# A nanobody against a HEPN AbiU2-like protein, mutation by mutation

We began with a 116-residue nanobody, modelled with all three binding loops against a largely helical face of its target, a HEPN AbiU2-like domain-containing protein from Flavobacteriaceae.

The target: MYTSKDILFHIKHYENELTESYQLLGFLESGAVKGNTSVAQSSIEEVIKHIKFICFFTSCFLDIASSLRGLVDCDTHWERKFYLKNGFVVIYESVKTFGKHQKEIHSLIKSDFPQLEHRYKVITQNLRKLKKEHKYDKIIATFRNKAGAHYDENFEAYFENLKLIDKPISVKTLSDFANFLMSLIVFWSDLIDIFNNKTEKDMRAAKEKISGNDVTVITADLTNSESNENC

The starting nanobody: QVQLVESGGGLVQPGGRLRLSCAASGFTLDDFLRQWYRQSPGTERELVAAIPPKSDSADYGDSVKGRFTISRDNAKTTVYLEMNSLKPEDTATYYCSATDLRDRYWGRGTQVTVSS

Predicted starting complex, target first:
Amino acid sequence: MYTSKDILFHIKHYENELTESYQLLGFLESGAVKGNTSVAQSSIEEVIKHIKFICFFTSCFLDIASSLRGLVDCDTHWERKFYLKNGFVVIYESVKTFGKHQKEIHSLIKSDFPQLEHRYKVITQNLRKLKKEHKYDKIIATFRNKAGAHYDENFEAYFENLKLIDKPISVKTLSDFANFLMSLIVFWSDLIDIFNNKTEKDMRAAKEKISGNDVTVITADLTNSESNENC
Amino acid sequence: QVQLVESGGGLVQPGGRLRLSCAASGFTLDDFLRQWYRQSPGTERELVAAIPPKSDSADYGDSVKGRFTISRDNAKTTVYLEMNSLKPEDTATYYCSATDLRDRYWGRGTQVTVSS
Repeated sequence: MYTSKDILFHIKHYENELTESYQLLGFLESGAVKGNTSVAQSSIEEVIKHIKFICFFTSCFLDIASSLRGLVDCDTHWERKFYLKNGFVVIYESVKTFGKHQKEIHSLIKSDFPQLEHRYKVITQNLRKLKKEHKYDKIIATFRNKAGAHYDENFEAYFENLKLIDKPISVKTLSDFANFLMSLIVFWSDLIDIFNNKTEKDMRAAKEKISGNDVTVITADLTNSESNENC
Repeated sequence: QVQLVESGGGLVQPGGRLRLSCAASGFTLDDFLRQWYRQSPGTERELVAAIPPKSDSADYGDSVKGRFTISRDNAKTTVYLEMNSLKPEDTATYYCSATDLRDRYWGRGTQVTVSS
């Protein structure tokens, strides 16, 4: 059985991963590499798309993992409801967003990263199993559709909506979808590593043709960006 | 069936070094946090080191920082603990562990004895 400390270690790790990914995104979007590298603009645009996905799903993971830690550590029934509510909203939004982009992601993988296509299919199959097991379309989507009214005077409707998710199985639901999001993050990290290795080789080859003996590691240049966020 | 098997323990003199290995079978470790724990008789298990999925980043217990290094071999699903500058107080049974946000697995342990 995992502990509050195990969850904390995952949160700290993926906070770091998100910070690094977001710094890289800011660097690439700033235009700092424009005109200073031989990397094709289309390759940069594709990396930006994948970095945006990993940033989003990492933030979703962090929110669910934080809710799980809160559930382990909380002392009151209302704190339990608070953490369950926040976690289930994130499950809904993350699964909805993944479904919205699923075909686009698959198409990119087939064309540019065919060695990863089997892993991607396994991930989507696992998501379908989780949605069925936890009745995503019936329970989770219904909860989220009703939660939009939680800040009006109708406490009775709000409280009845909370009952949909305040069940013994709900901690397992959060855990299962957190693990699903973690599998996505690891998958995208591998995809970005493959792309970075390809880009680094192209940069090195171009510089060798020009200078013959002067090689600059492109990864170091991509990591020297100034972050626009203080988290 | 998931199995974690530690190896590389033994008797070593103070100031010596050892390298522990933890091999996994029955699943891949890509999504798992990998850890080393240790336990001396009459004490609770203590975290020694942890390494997250797909990362070079690691965390260490205060008493072993700078002396111990955890690493993982992505291709072989094996995790290592390099132990340098060993002290008598490092004498313990060392256990590897693998966790995600649902499951935890333990190895059987390997004995490390630093003679005094």

Every structure and binding outcome here was computed, not measured. Numbering runs sequentially along each chain, not by an antibody scheme.

The nanobody's CDR1 and CDR2 gathered around target Phe9, while Leu101 in CDR3 sat among target Ile7, His10, Phe61 and Leu68. In each round, a script mutated the parent, meaning the best nanobody so far.

## Round 1: Glutamine in place of Asp100

Asp100 rested against target Asn179. Against the parent, the glutamine variant lost on predicted affinity. It had no reliable pose, so we cannot tell whether length or charge mattered.

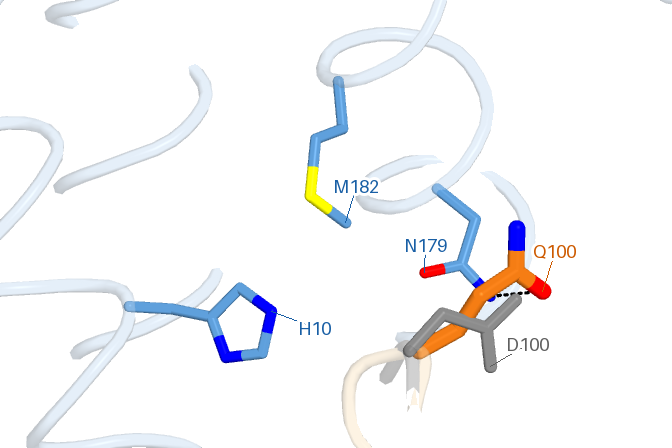
Glutamine (orange) in place of Asp100 (gray), with target His10, Asn179 and Met182 in blue. Here and below, any dashes link polar atoms that lie close in one sampled model; only those that persist from model to model count as bonds in the text.

## Round 2: Glutamate in place of Pro52, serine in place of Thr99

Pro52 lay against target Phe9 and His13, and Thr99 grazed target Asp6 and His10. The prediction: a worse binder. The model could not place it confidently, and neither mutation can be singled out.

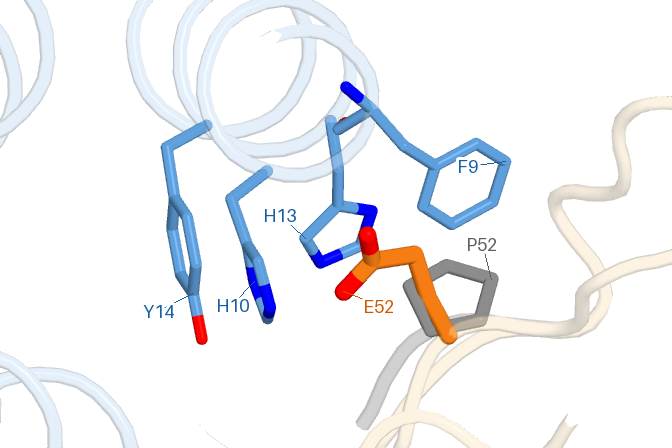
Glutamate in place of Pro52, with target Phe9, His10 and His13.

## Round 3: Histidine in place of Asp100, tyrosine in place of Leu101

Asp100 touched target Asn179, while Leu101 occupied the largely hydrophobic pocket at target Phe61 and Leu68. This variant's computed affinity came out behind the parent's. No dependable pose emerged, though the larger rings may have crowded the site.

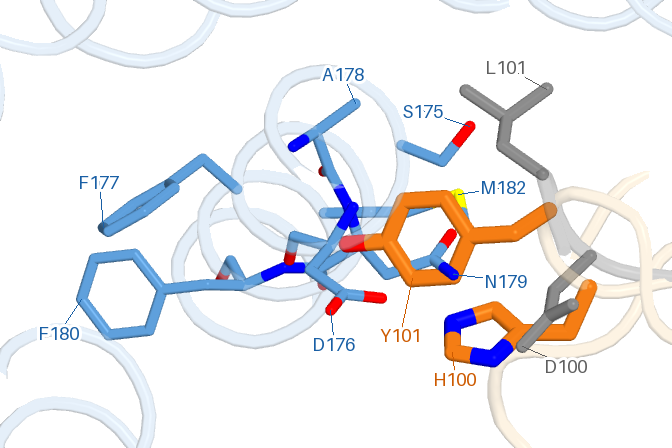
Histidine and tyrosine in place of Asp100 and Leu101, overlaid on the parent's pose, with target Ser175, Asn179 and Met182.

## Round 4: Isoleucine in place of Thr99, asparagine in place of Asp100

Thr99 only brushed target Asp6 and His10, and Asp100 met target Asn179. The thing to know about this pair is that it strengthened the predicted interaction, giving us a new parent. Ile99 lay against target Tyr2 and Asp6, while Asn100 stayed on target Asn179. Extra nonpolar contact, removal of a charge, or both may have helped.

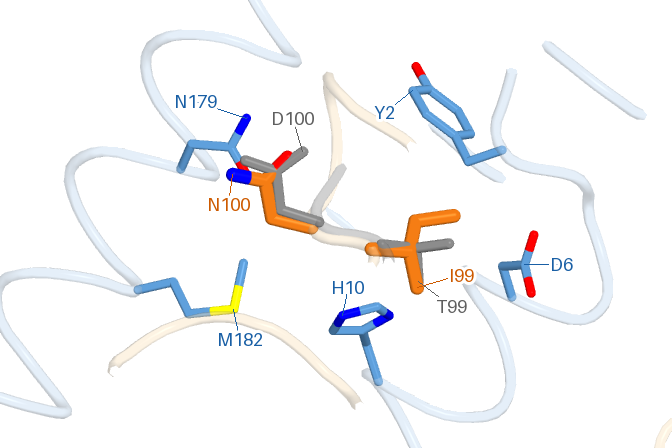
Isoleucine and asparagine in place of Thr99 and Asp100, with target Tyr2, Asp6 and Asn179.

## Round 5: Glutamate in place of Pro52

Pro52 now leaned on target His13. Against the parent, the glutamate variant lost heavily on predicted affinity. Without a trustworthy pose, there were no contacts to explain why.

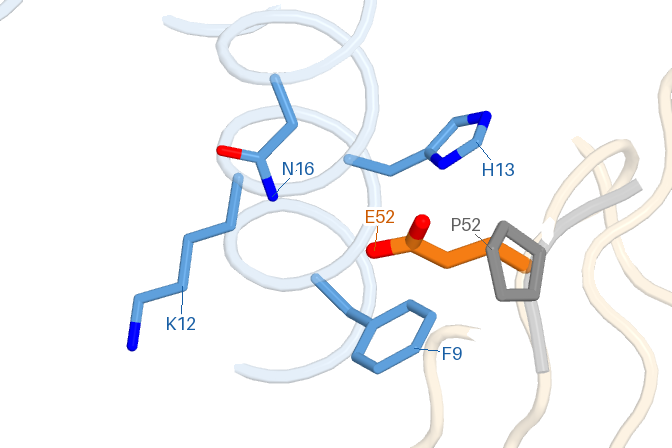
Glutamate in place of Pro52, with target Phe9, Lys12 and His13.

## Round 6: Arginine in place of Lys54, serine in place of Arg102

Lys54 touched target Val186 and paired with target Asp190. Arg102 paired with target Asp176 but sat near the target's positive Lys172. The computed result: a better binder, and both mutations were kept.

Arg54 formed salt bridges to target Asp190 and Asp193, and Ser102 hydrogen-bonded to target Asn179. Arginine's broad charged tip plausibly suited the acidic patch, while serine may have relieved repulsion.

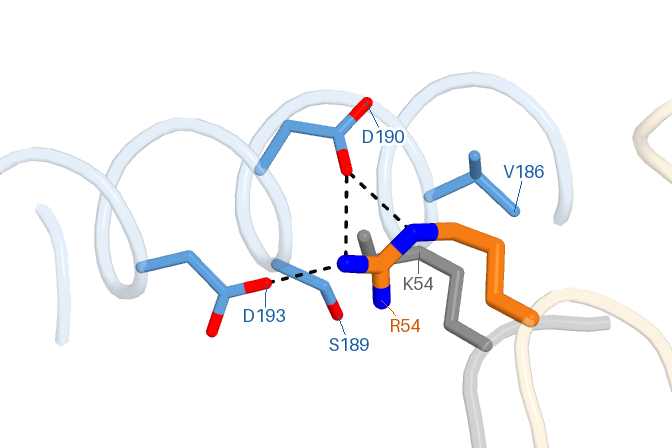
Arginine in place of Lys54, with target Val186, Ser189, Asp190 and Asp193.

## Round 7: Lysine in place of Ile99

Ile99 sat against target Tyr2 and Asp6. The lysine variant's predicted affinity came out far behind the parent's. Its placement was uncertain, but a long, charged side chain may fit poorly here despite the nearby aspartate.

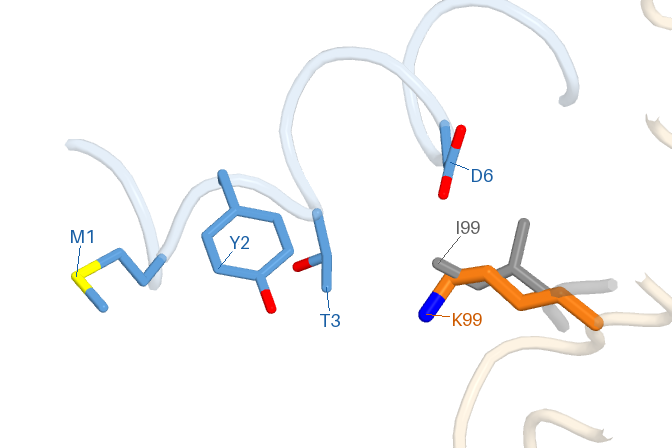
Lysine in place of Ile99, with target Met1, Tyr2 and Asp6.

## Round 8: Asparagine in place of Asp31, glutamate in place of Pro52, phenylalanine in place of Leu101

Asp31 skimmed the helix around target Ser183, Pro52 met target Phe9 and His13, and Leu101 touched target His10, Phe61 and Leu68. The point here is that the trio greatly strengthened the modelled interaction, and all three were carried forward.

Phe101 kept the backbone hydrogen bonds to target Ser175 and Asn179 and also reached target Tyr2, Ile7 and Ala178, apparently filling the pocket more fully. Asn31 hydrogen-bonded to target Ser183 and the Asn179 backbone, and Glu52 to target His10. Glutamate had lost twice at this position, so either its new companions accommodated it or they outweighed its cost.

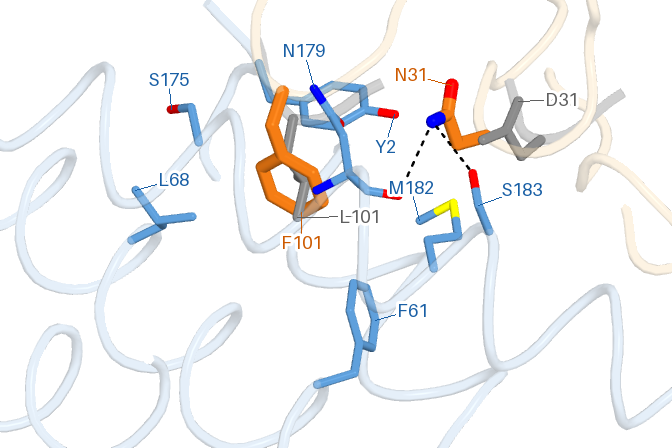
Phenylalanine and asparagine in place of Leu101 and Asp31, with target Phe61, Leu68, Asn179 and Ser183.

## Round 9: Aspartate in place of Ser55, leucine in place of Phe101

Ser55 grazed target His13, and Phe101 filled the pocket. Against the parent, this variant lost by a wide margin on predicted affinity. Leu101 gave up target Tyr2, Ile7 and His10, among others, while Asp55 approached target Glu17. Looser packing and charge repulsion could both have contributed.

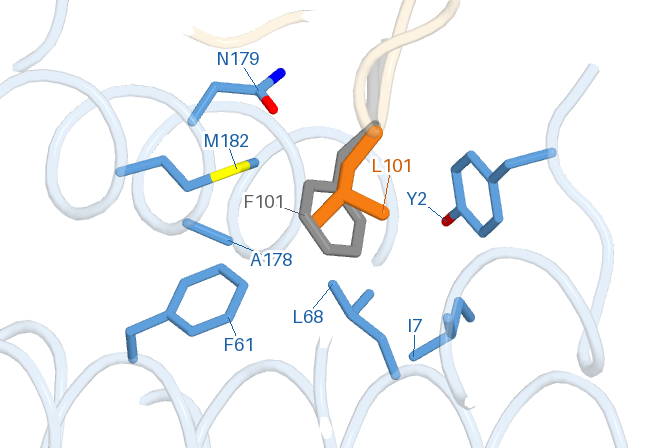
Leucine in place of Phe101, with target Tyr2, Ile7, Phe61 and Leu68.

## Round 10: Phenylalanine in place of Ile51

Ile51 scarcely reached target Phe9. The prediction: a far worse binder. No convincing pose was found; perhaps the ring disturbed the nanobody's own packing beneath CDR2.

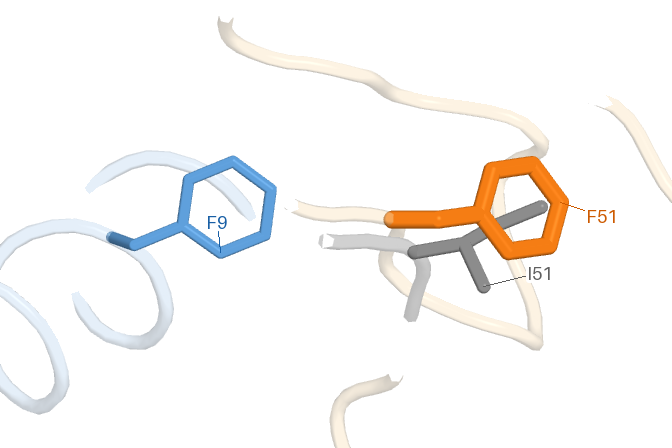
Phenylalanine in place of Ile51, with target Phe9.

## Round 11: Glutamate in place of Asp30, tryptophan in place of Asn100, tyrosine in place of Phe101

Asp30 hydrogen-bonded to target Ser183 and Asn100 to target Asn179, while Phe101 held the pocket. Computed affinity came out far behind the parent's. The pose was unresolved, leaving tryptophan's bulk and a buried tyrosine hydroxyl only as suspects.

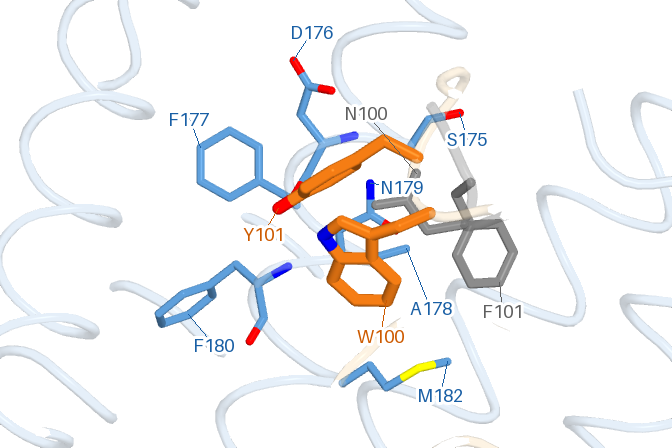
Tryptophan and tyrosine in place of Asn100 and Phe101, overlaid on the parent's pose, with target Ser175, Ala178 and Asn179.

## Round 12: Valine in place of Glu52, tyrosines in place of Pro53 and Arg54

Glu52 hydrogen-bonded to target His10, Pro53 brushed target Met182, and Arg54 bridged target Asp190 and Asp193. What matters is that this set weakened the predicted interaction. Val52 still touched target Phe9 and His13, and both tyrosines met target Val186. That packing probably could not repay the lost hydrogen bond and salt bridges.

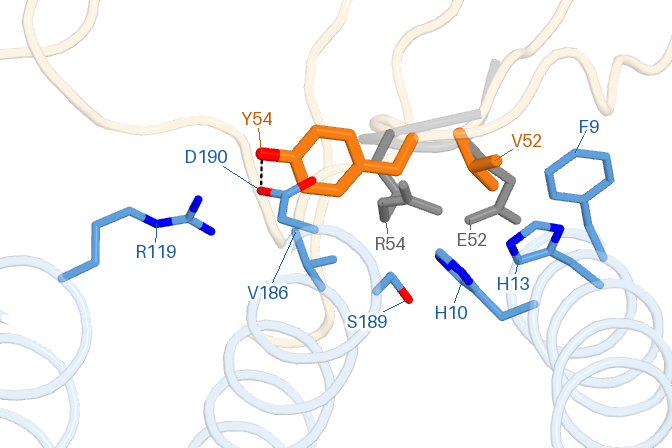
Valine and tyrosine in place of Glu52 and Arg54, with target Phe9, His10, Val186 and Asp190.

## Round 13: Proline in place of Asn31, glutamate in place of Ser55, aspartate in place of Asn100

Both asparagines hydrogen-bonded to target Asn179, Asn31 also to target Ser183, and Ser55 skimmed target His13. Against the parent, the variant lost on modelled affinity. Those bonds disappeared, and Glu55 found no lasting partner. New contacts near target Val122 apparently did not compensate.

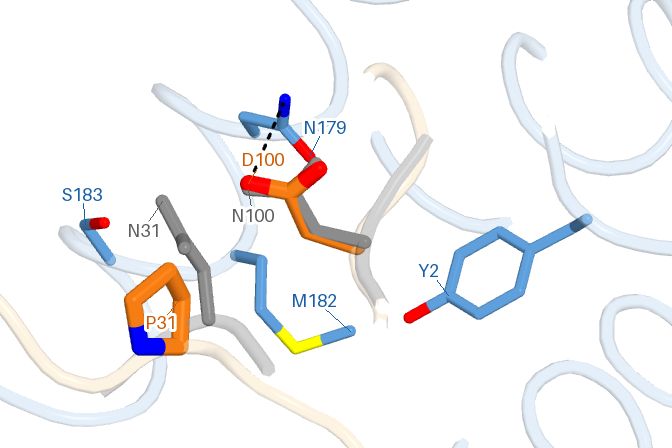
Proline and aspartate in place of Asn31 and Asn100, with target Asn179, Met182 and Ser183.

## Round 14: Glycine in place of Ser55

Ser55 made only glancing contact with target His13. The prediction: a better binder, which became the parent. The contacts do not explain it, since Gly55 had no stable partner and the nanobody's Asp56 now lay near the like-charged target Glu17. Glycine may have eased the loop's turn.

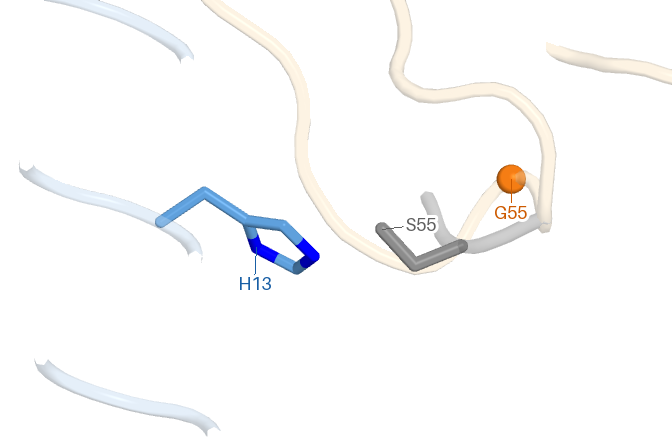
Glycine in place of Ser55, with target His13.

## Round 15: Proline in place of Thr28, glutamate in place of Asp30

Thr28 made no consistent contact, while Asp30 hydrogen-bonded to target Ser183. Predicted affinity came out about even, and the parent stayed. Neither new residue engaged the target steadily, and the nanobody's Asn31 lost its hydrogen bonds, suggesting these CDR1 bonds were dispensable.

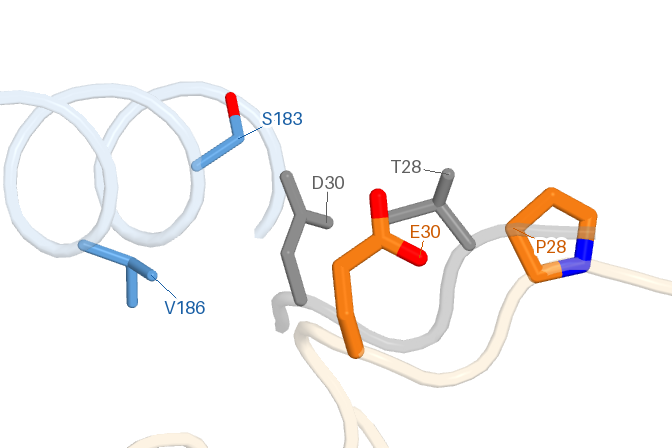
Proline and glutamate in place of Thr28 and Asp30, with target Ser183 and Val186.

## Round 16: Glutamine in place of Arg104

Arg104, originally salt-bridged to target Asp6, now hardly touched it. The thing to know is that glutamine left the predicted interaction about the same, and it was not kept. Gln104 grazed target Met1, seemingly trading one marginal contact for another.

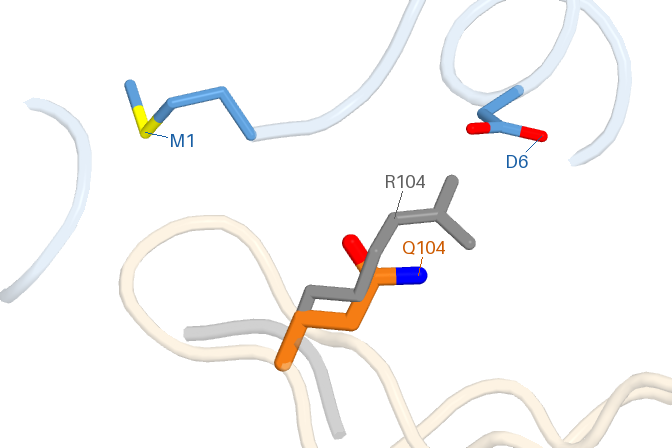
Glutamine in place of Arg104, with target Met1 and Asp6.

## What the predictions favor

The best design came from round 14 and was predicted to bind far better than the start. It carried Asn31, Glu52, Arg54, Gly55, Ile99, Asn100, Phe101 and Ser102.

Its sequence: QVQLVESGGGLVQPGGRLRLSCAASGFTLDNFLRQWYRQSPGTERELVAAIEPRGDSADYGDSVKGRFTISRDNAKTTVYLEMNSLKPEDTATYYCSAINFSDRYWGRGTQVTVSS

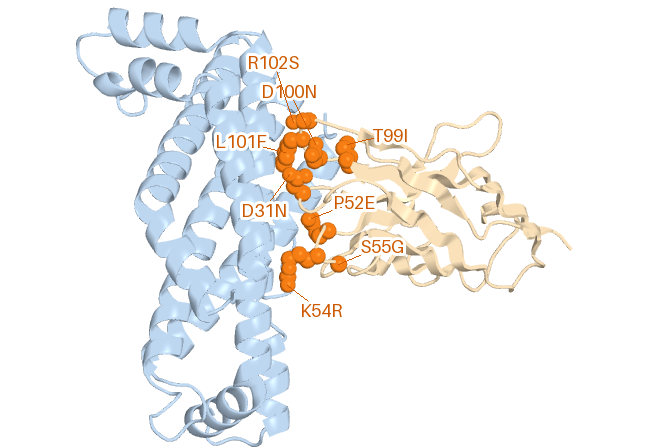
The final complex, with the target pale blue, the nanobody pale orange and side chains that differ from the start as orange spheres.

So what did this target want? In CDR3, the predictions favored phenylalanine at 101 for the pocket at target Phe61 and Leu68, nonpolar isoleucine at 99 against target Tyr2, and compact, neutral polar residues at 100 and 102 beside target Asn179. In CDR2, they favored arginine at 54 facing target Asp190 and Asp193, and glycine at 55. The nanobody's Leu33 and Glu52 covered target Phe9 and His10, though glutamate prevailed only alongside Asn31 and Phe101. Of the retained mutations, only glycine showed a gain by itself.

The predictions argued against lysine at 99, glutamine at 100 and phenylalanine at 51. Less certainly, because these came in combinations, they disfavored rings at 100, tyrosine at 101, acids at 55 and losing the positive charge at 54.